Side chain replacements in a minibinder against a DUF1330 protein

The target is a DUF1330 domain-containing protein: MPAYWMARARVNTPDEYKKYAEQVPAILKNHGGKVLARGGDFKIMEGTDHFQRFVIIEFPTMEQGIACFNSEAYQSAAKFRRTDGAGEVEIVMLDGI

The starting design is a 92-residue minibinder: SPSFVMSILRQMIEILAKHPDDPAREARAAALEMLRDELARVAANGGSPPEGSGREAAERLAEEILELHRDAADSPAMKHLKAFVDVQFGDF

This is the structural model for those sequences.
Amino acid sequence: MPAYWMARARVNTPDEYKKYAEQVPAILKNHGGKVLARGGDFKIMEGTDHFQRFVIIEFPTMEQGIACFNSEAYQSAAKFRRTDGAGEVEIVMLDGI
Amino acid sequence: SPSFVMSILRQMIEILAKHPDDPAREARAAALEMLRDELARVAANGGSPPEGSGREAAERLAEEILELHRDAADSPAMKHLKAFVDVQFGDF
């Protein structure tokens, strides 16, 4: 059963966020992640306009998606987006149907 | 409802606006004027650029600003704008 990393972000400190963001593609590849949407055109149909970056990543399984997020490589990279609120990020790992 | 191009233009304006004491005052002011003018044109056009996609329009303007002010590239405002462009329009 595929799983989906669904994220939304606001980039507050772009130079720090970039240090995180540039590491992520290799980390995803190592865990079987496939980018379905990342930073493309969007329209906010309802709700907050606080976030400006939206990401959907498909993993072959829930276990692989969670392993990616919990990996030392990902958590080390994520320190750059967490430092002084450089990125306001919300991530949910979802089961597919 | 805000479109991608309007949201991204506002974000770039906010990034530059966070550096009111930037040493490249003229470059920052000119970049802000260009972004605000484009935001107004997009808003007057129903939230869409006159041609091309919203992503292409925003990227093209940002790259033009960075090129026009390349001799100010080391200022904090211009470095943060460059980093934002790399994040938003890069392969990550």

The binder's first helix lies against the target's Gly40, Asp41 and Phe42 loop and reaches the strand carrying Arg10 and Val11. Its fourth helix and tail meet the target's helical stretch from Pro14 to Pro25, along with target Arg53.

All structures and binding outcomes here are computed, and none has been measured. Each trial is compared with the reference, the best design so far, and its replacements carry forward only if it becomes the new reference.

Trial 1. How does replacing binder phenylalanine 4 with tyrosine affect the design? Result: It is predicted to match the reference, so Phe4 stays. Both rings rest against target Gly40, Asp41 and Phe42. A backbone hydrogen bond to Phe42 disappears, while binder Gln11 gains contact with target Gln52, perhaps in compensation.

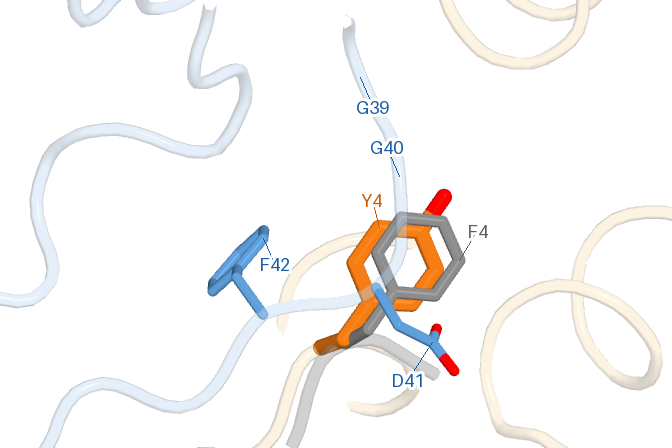
Phenylalanine 4 to tyrosine beside target Gly40, Asp41 and Phe42, with the old side chain gray, the new one orange and the target's residues blue. Dashes in these pictures mark polar contacts in a single prediction; some don't hold up in repeat predictions, and the text doesn't count them.

Trial 2. What happens when the binder carries phenylalanine 92 to glutamine? Result: Predicted binding deteriorates. In the tail, Phe92 covers target Lys18, Ala21, Glu22 and Pro25, and its backbone hydrogen-bonds to target Arg53. The variant cannot be placed reliably, but a flexible polar amide probably suits this helical surface less than a broad ring does.

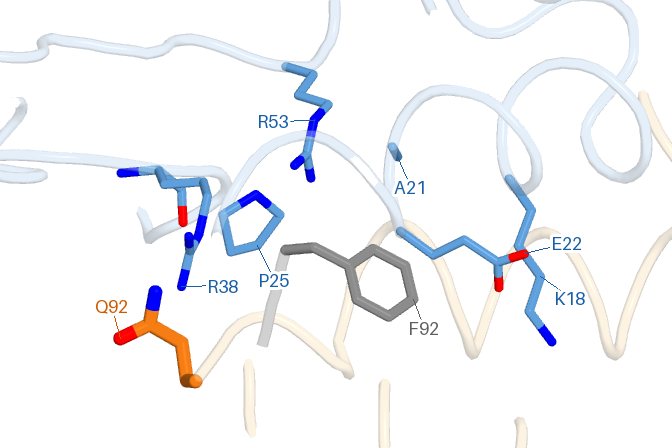
Phenylalanine 92 to glutamine, overlaid on the reference pose, near target Lys18, Ala21, Glu22 and Pro25.

Trial 3. Is phenylalanine 4 to lysine affinity-enhancing, affinity-reducing or neutral? Result: Affinity-reducing, as modelled. Lysine only grazes target Asp41, giving up the ring's packing along the loop and the backbone bond to target Phe42. The opposite charges apparently cannot make up for that loss.

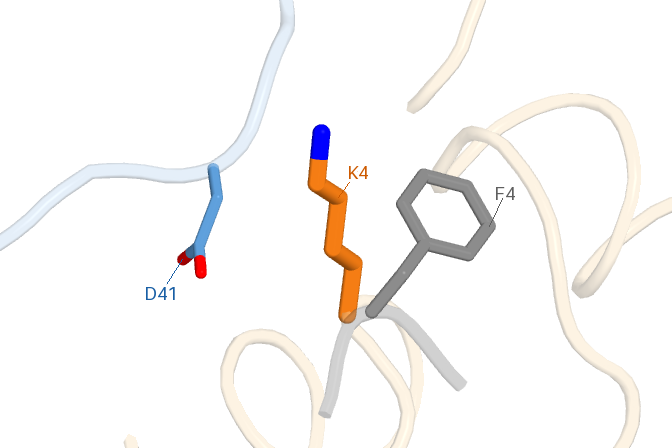
Phenylalanine 4 to lysine near target Asp41, with the old binder overlaid on the new pose.

Trial 4. Does phenylalanine 92 to tyrosine strengthen binding? Result: No, predicted binding stays about the same, and Phe92 remains. Tyrosine covers the same stretch of target helix and keeps the backbone bond to target Arg53. This suggests that the ring is what matters, with the hydroxyl merely tolerated.

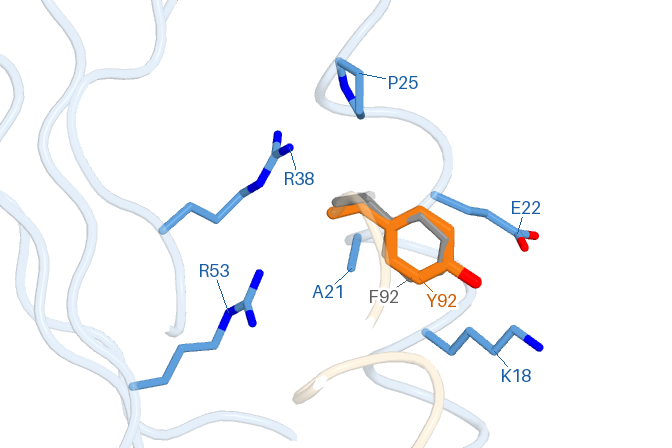
Phenylalanine 92 to tyrosine near target Lys18, Ala21, Glu22 and Pro25.

Trial 5. How do isoleucine 8 to tyrosine and valine 87 to glutamine together affect the binder? Result: It is predicted to fall far below the reference. Binder Ile8, in the first helix, only brushes target Gln52, while Val87, in the fourth, nestles against target Tyr17, Lys18 and Arg53. No dependable pose emerges for the variant. Added bulk at 8, polarity at 87 or both could be responsible.

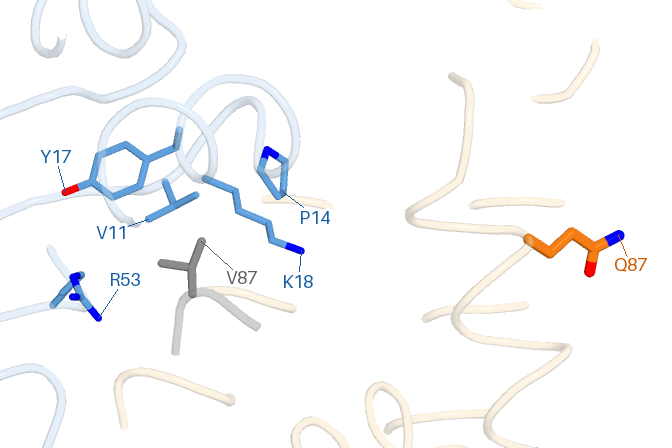
Valine 87 to glutamine, overlaid on the reference pose, near target Tyr17, Lys18 and Arg53.

Trial 6. What happens when the binder carries phenylalanine 4 to leucine and lysine 18 to glycine? Result: Computed binding deteriorates. Leucine still meets target Asp41 and Phe42 but loses Gly40 and the backbone bond. Glycine gives up a faint contact with target Asn12 and may loosen the first helix. The two effects cannot be separated.

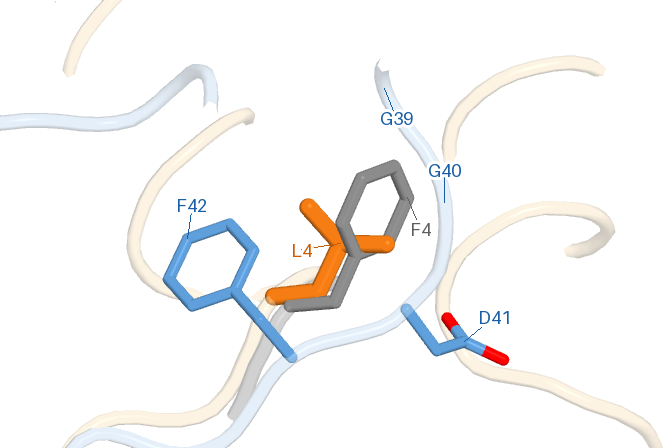
Phenylalanine 4 to leucine beside target Gly40, Asp41 and Phe42.

Trial 7. Does alanine 83 to glycine enhance affinity, reduce it or leave it alone? Result: It reduces predicted affinity. Alanine's methyl group sits against target Pro14 and Asp15, which glycine hardly reaches. Binder Ile15 and His80 also lose their contacts with that patch, despite first-helix gains at target Gln52. The methyl probably both fills a small gap and steadies the fourth helix.

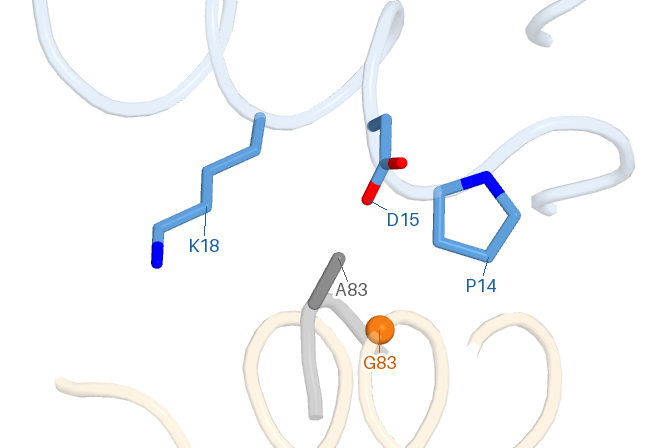
Alanine 83 to glycine near target Pro14, Asp15 and Lys18.

Trial 8. Does aspartate 86 to alanine strengthen binding? Result: No, predicted binding gets much weaker. Binder Asp86, in the fourth helix, lies against target Lys18 and forms a salt bridge with it. The variant's pose is uncertain, but alanine has no charge to pair, which probably contributes.

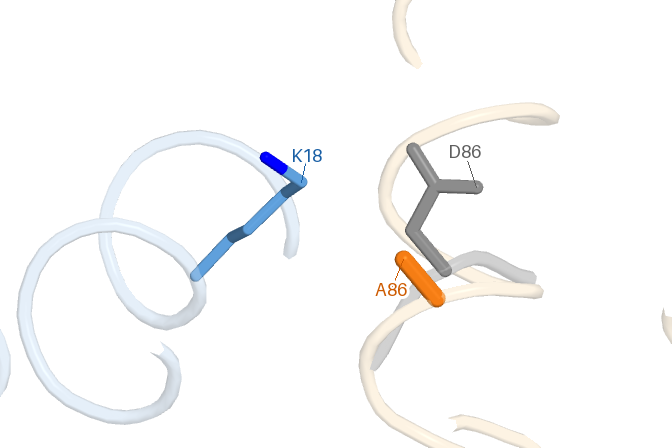
Aspartate 86 to alanine beside target Lys18.

Trial 9. How does lysine 18 to isoleucine affect the binder? Result: It is expected to match the reference and is not kept. Binder Lys18 only skims target Asn12, and isoleucine finds no lasting contact, so this position seems peripheral.

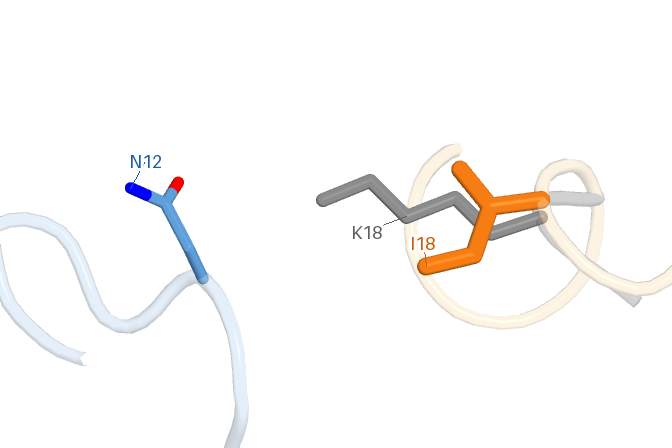
Binder lysine 18 to isoleucine near target Asn12.

Trial 10. What happens when the binder carries serine 7 to isoleucine? Result: Predicted binding improves, and this becomes the reference. From the first helix, serine touches only target Phe42, whereas isoleucine also reaches Ile44 and Gln52. Binder Gln11 settles against Gln52 too. The larger, nonpolar side chain probably covers a hydrophobic patch that serine leaves open.

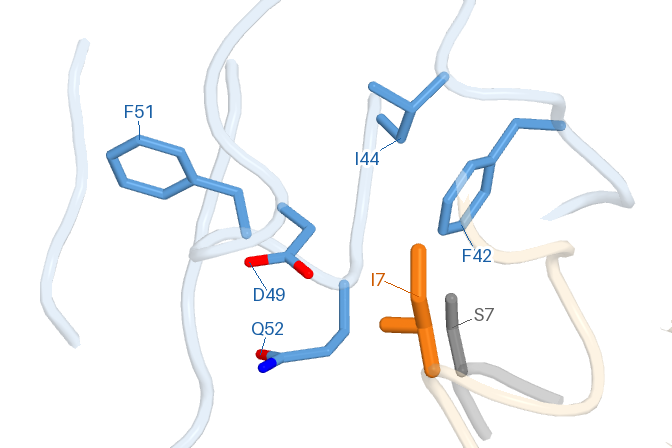
Serine 7 to isoleucine near target Phe42, Ile44 and Gln52.

Trial 11. Is glutamine 11 to leucine with histidine 80 to arginine affinity-enhancing, affinity-reducing or neutral? Result: Affinity-reducing, by prediction. Leucine stays against target Gln52 but cannot make glutamine's hydrogen bonds to target Arg10, Gln52 and the Val11 backbone. In the fourth helix, arginine trades histidine's packing on target Thr13, Pro14 and Asp15 for glancing contact. Binder Arg10 also loses its salt bridge to target Asp49. Either replacement could account for the decline.

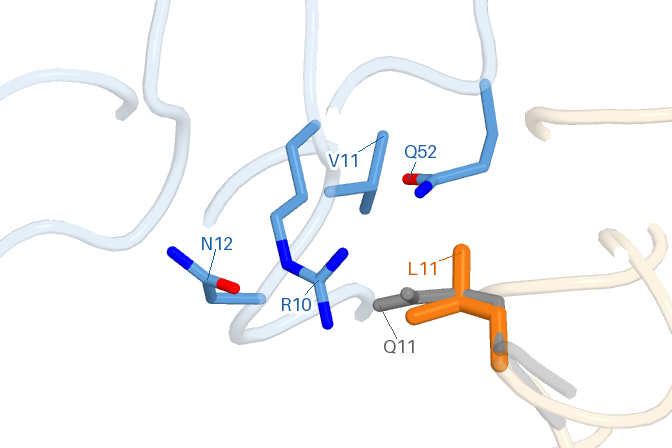
Glutamine 11 to leucine near target Arg10, Val11 and Gln52.

Trial 12. Does aspartate 86 to glutamate strengthen binding? Result: No, modelled binding gets far weaker. Glutamate keeps the salt bridge to target Lys18 but no longer packs against it. The extra methylene may spoil a close fit, though the contacts do not explain so large a drop.

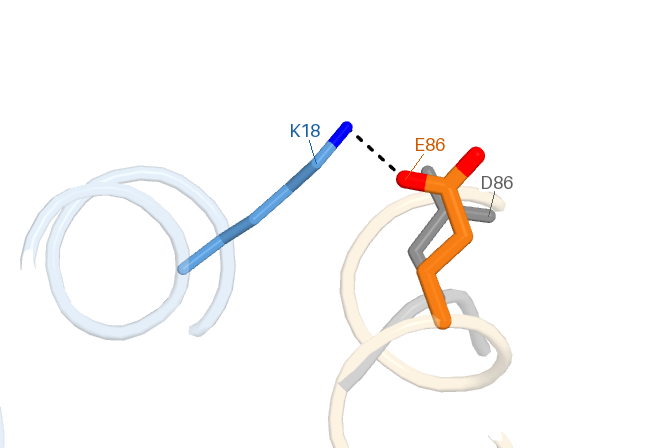
Aspartate 86 to glutamate beside target Lys18.

Trial 13. How does phenylalanine 4 to tyrosine affect the binder now that it carries Ile7? Result: It is predicted to outperform the reference and takes its place. Tyrosine holds target Asp41 and Phe42 while losing Gly40 and the backbone bond, so the contacts offer no clear reason. The same replacement is neutral in trial 1, suggesting that its value depends on the neighbor one helical turn away.

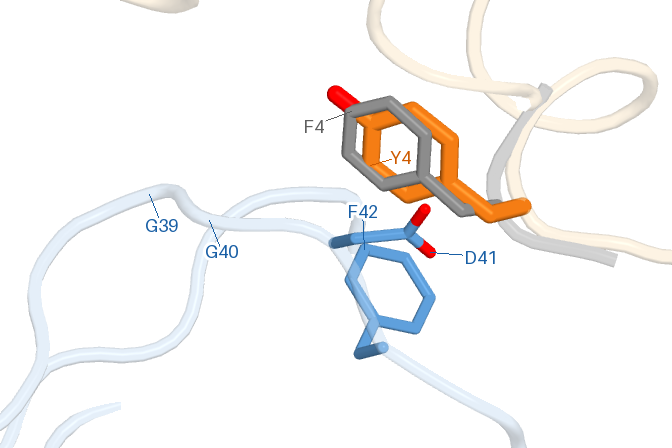
Phenylalanine 4 to tyrosine beside target Gly40, Asp41 and Phe42.

Trial 14. What happens when the binder carries tyrosine 4 to glutamate? Result: Predicted binding stays level, and Tyr4 remains. Glutamate still lies against target Asp41 and Phe42, despite sharing Asp41's negative charge. Among other shifts, binder Arg55 gains contact with target Gly40 and binder Ile8 leaves target Gln52. A ring is apparently not essential at position 4 in this design.

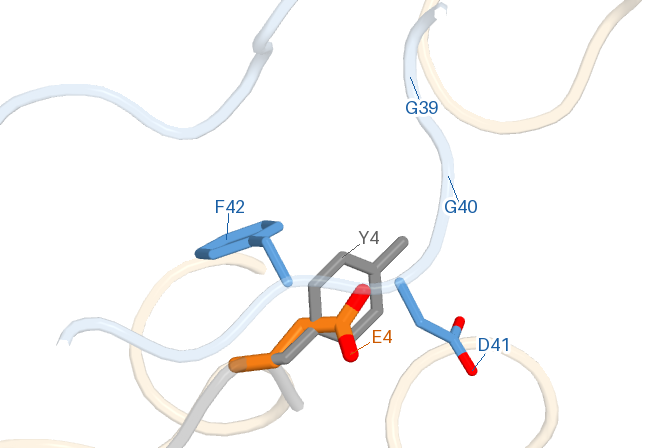
Tyrosine 4 to glutamate beside target Gly40, Asp41 and Phe42.

Trial 15. Do isoleucine 7 to serine and histidine 80 to lysine together raise affinity, lower it or neither? Result: They sharply lower predicted affinity. Serine hydrogen-bonds to target Gln52 but abandons the packing on Phe42 and Ile44. Lysine forms a salt bridge with target Asp15 in place of histidine's broader contact. Both swap packing for a polar link, apparently a poor exchange overall, though each one's share is unknown.

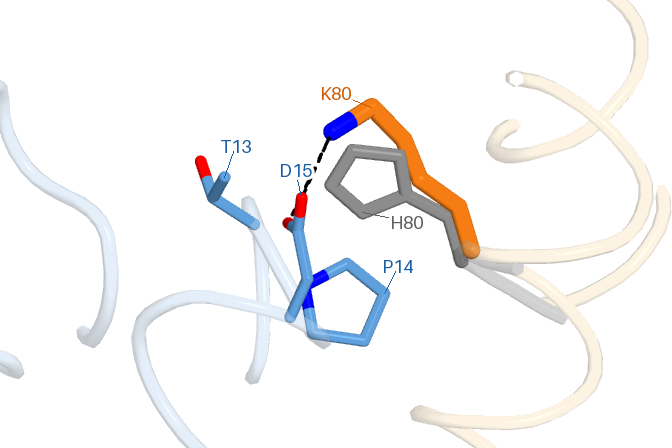
Histidine 80 to lysine near target Thr13, Pro14 and Asp15.

Trial 16. Do histidine 80 to serine and valine 87 to isoleucine strengthen binding? Result: Yes, predicted binding strengthens, and the pair enters the reference. Serine sheds histidine's packing but hydrogen-bonds to target Asp15. Isoleucine keeps valine's contacts with target Tyr17, Lys18 and Arg53 and extends to Val11 and Pro14. Fuller nonpolar packing is a plausible reason, but neither replacement is tested alone.

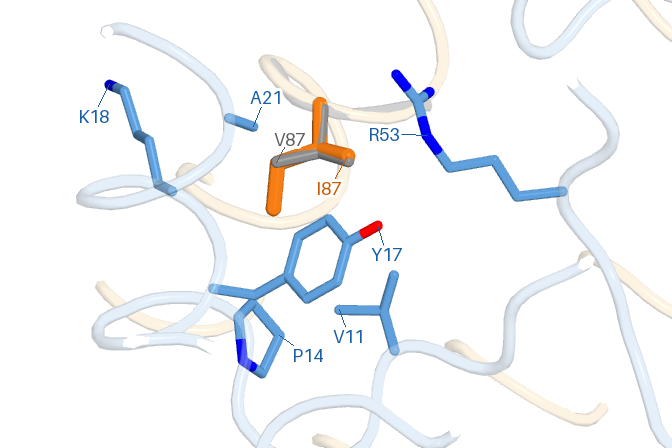
Valine 87 to isoleucine near target Val11, Pro14, Tyr17, Lys18 and Arg53.

Trial 17. How does aspartate 86 to phenylalanine affect the binder? Result: It is predicted to underperform the reference. The ring leans on target Lys18 without a salt bridge. Binder Phe92 loses contact with that lysine, and binder Ser80 loses its bond to target Asp15. Of the residues tried here, only aspartate shows both packing and charge pairing, which may explain its advantage.

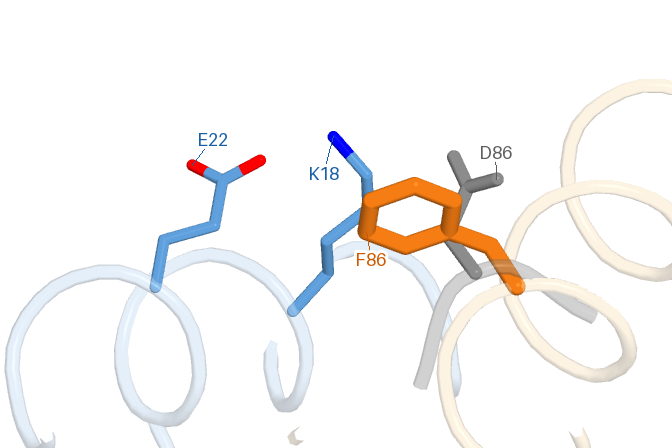
Aspartate 86 to phenylalanine near target Lys18 and Glu22.

The best design overall comes from trial 16. It carries Tyr4, Ile7, Ser80 and Ile87 and is predicted to bind far better than the start.

Its sequence is: SPSYVMIILRQMIEILAKHPDDPAREARAAALEMLRDELARVAANGGSPPEGSGREAAERLAEEILELHRDAADSPAMKSLKAFVDIQFGDF

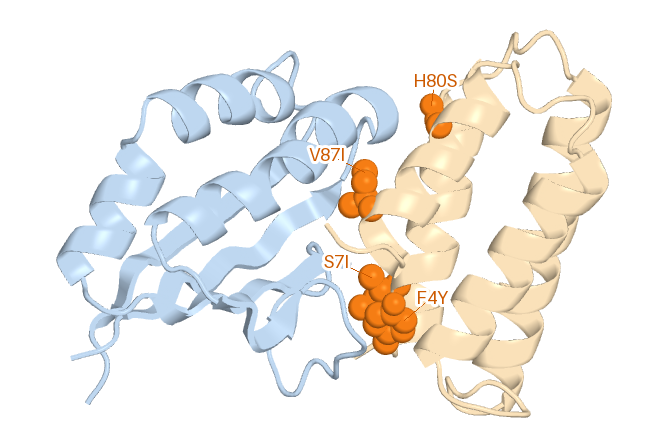
The final complex, with the target pale blue, the binder pale orange and the side chains that differ from the start as orange spheres.

On the binder's first helix, the predictions favor a branched hydrophobic side chain, isoleucine, at 7 against target Phe42 and Ile44. Alongside it, tyrosine or glutamate serves at 4 against target Asp41 and Phe42. The best design also keeps the hydrogen-bonding Gln11, although that position is only changed as part of a pair.

On the fourth helix and tail, they favor alanine at 83 against target Pro14, the short acidic aspartate at 86 against target Lys18, and an aromatic ring at 92. Small, polar Ser80 and nonpolar Ile87 are favored together. The predictions argue against lysine at 4, glycine at 83, glutamine at 92, and tyrosine at 8 combined with glutamine at 87. They also disfavor every replacement tried at 86, even the closely related glutamate.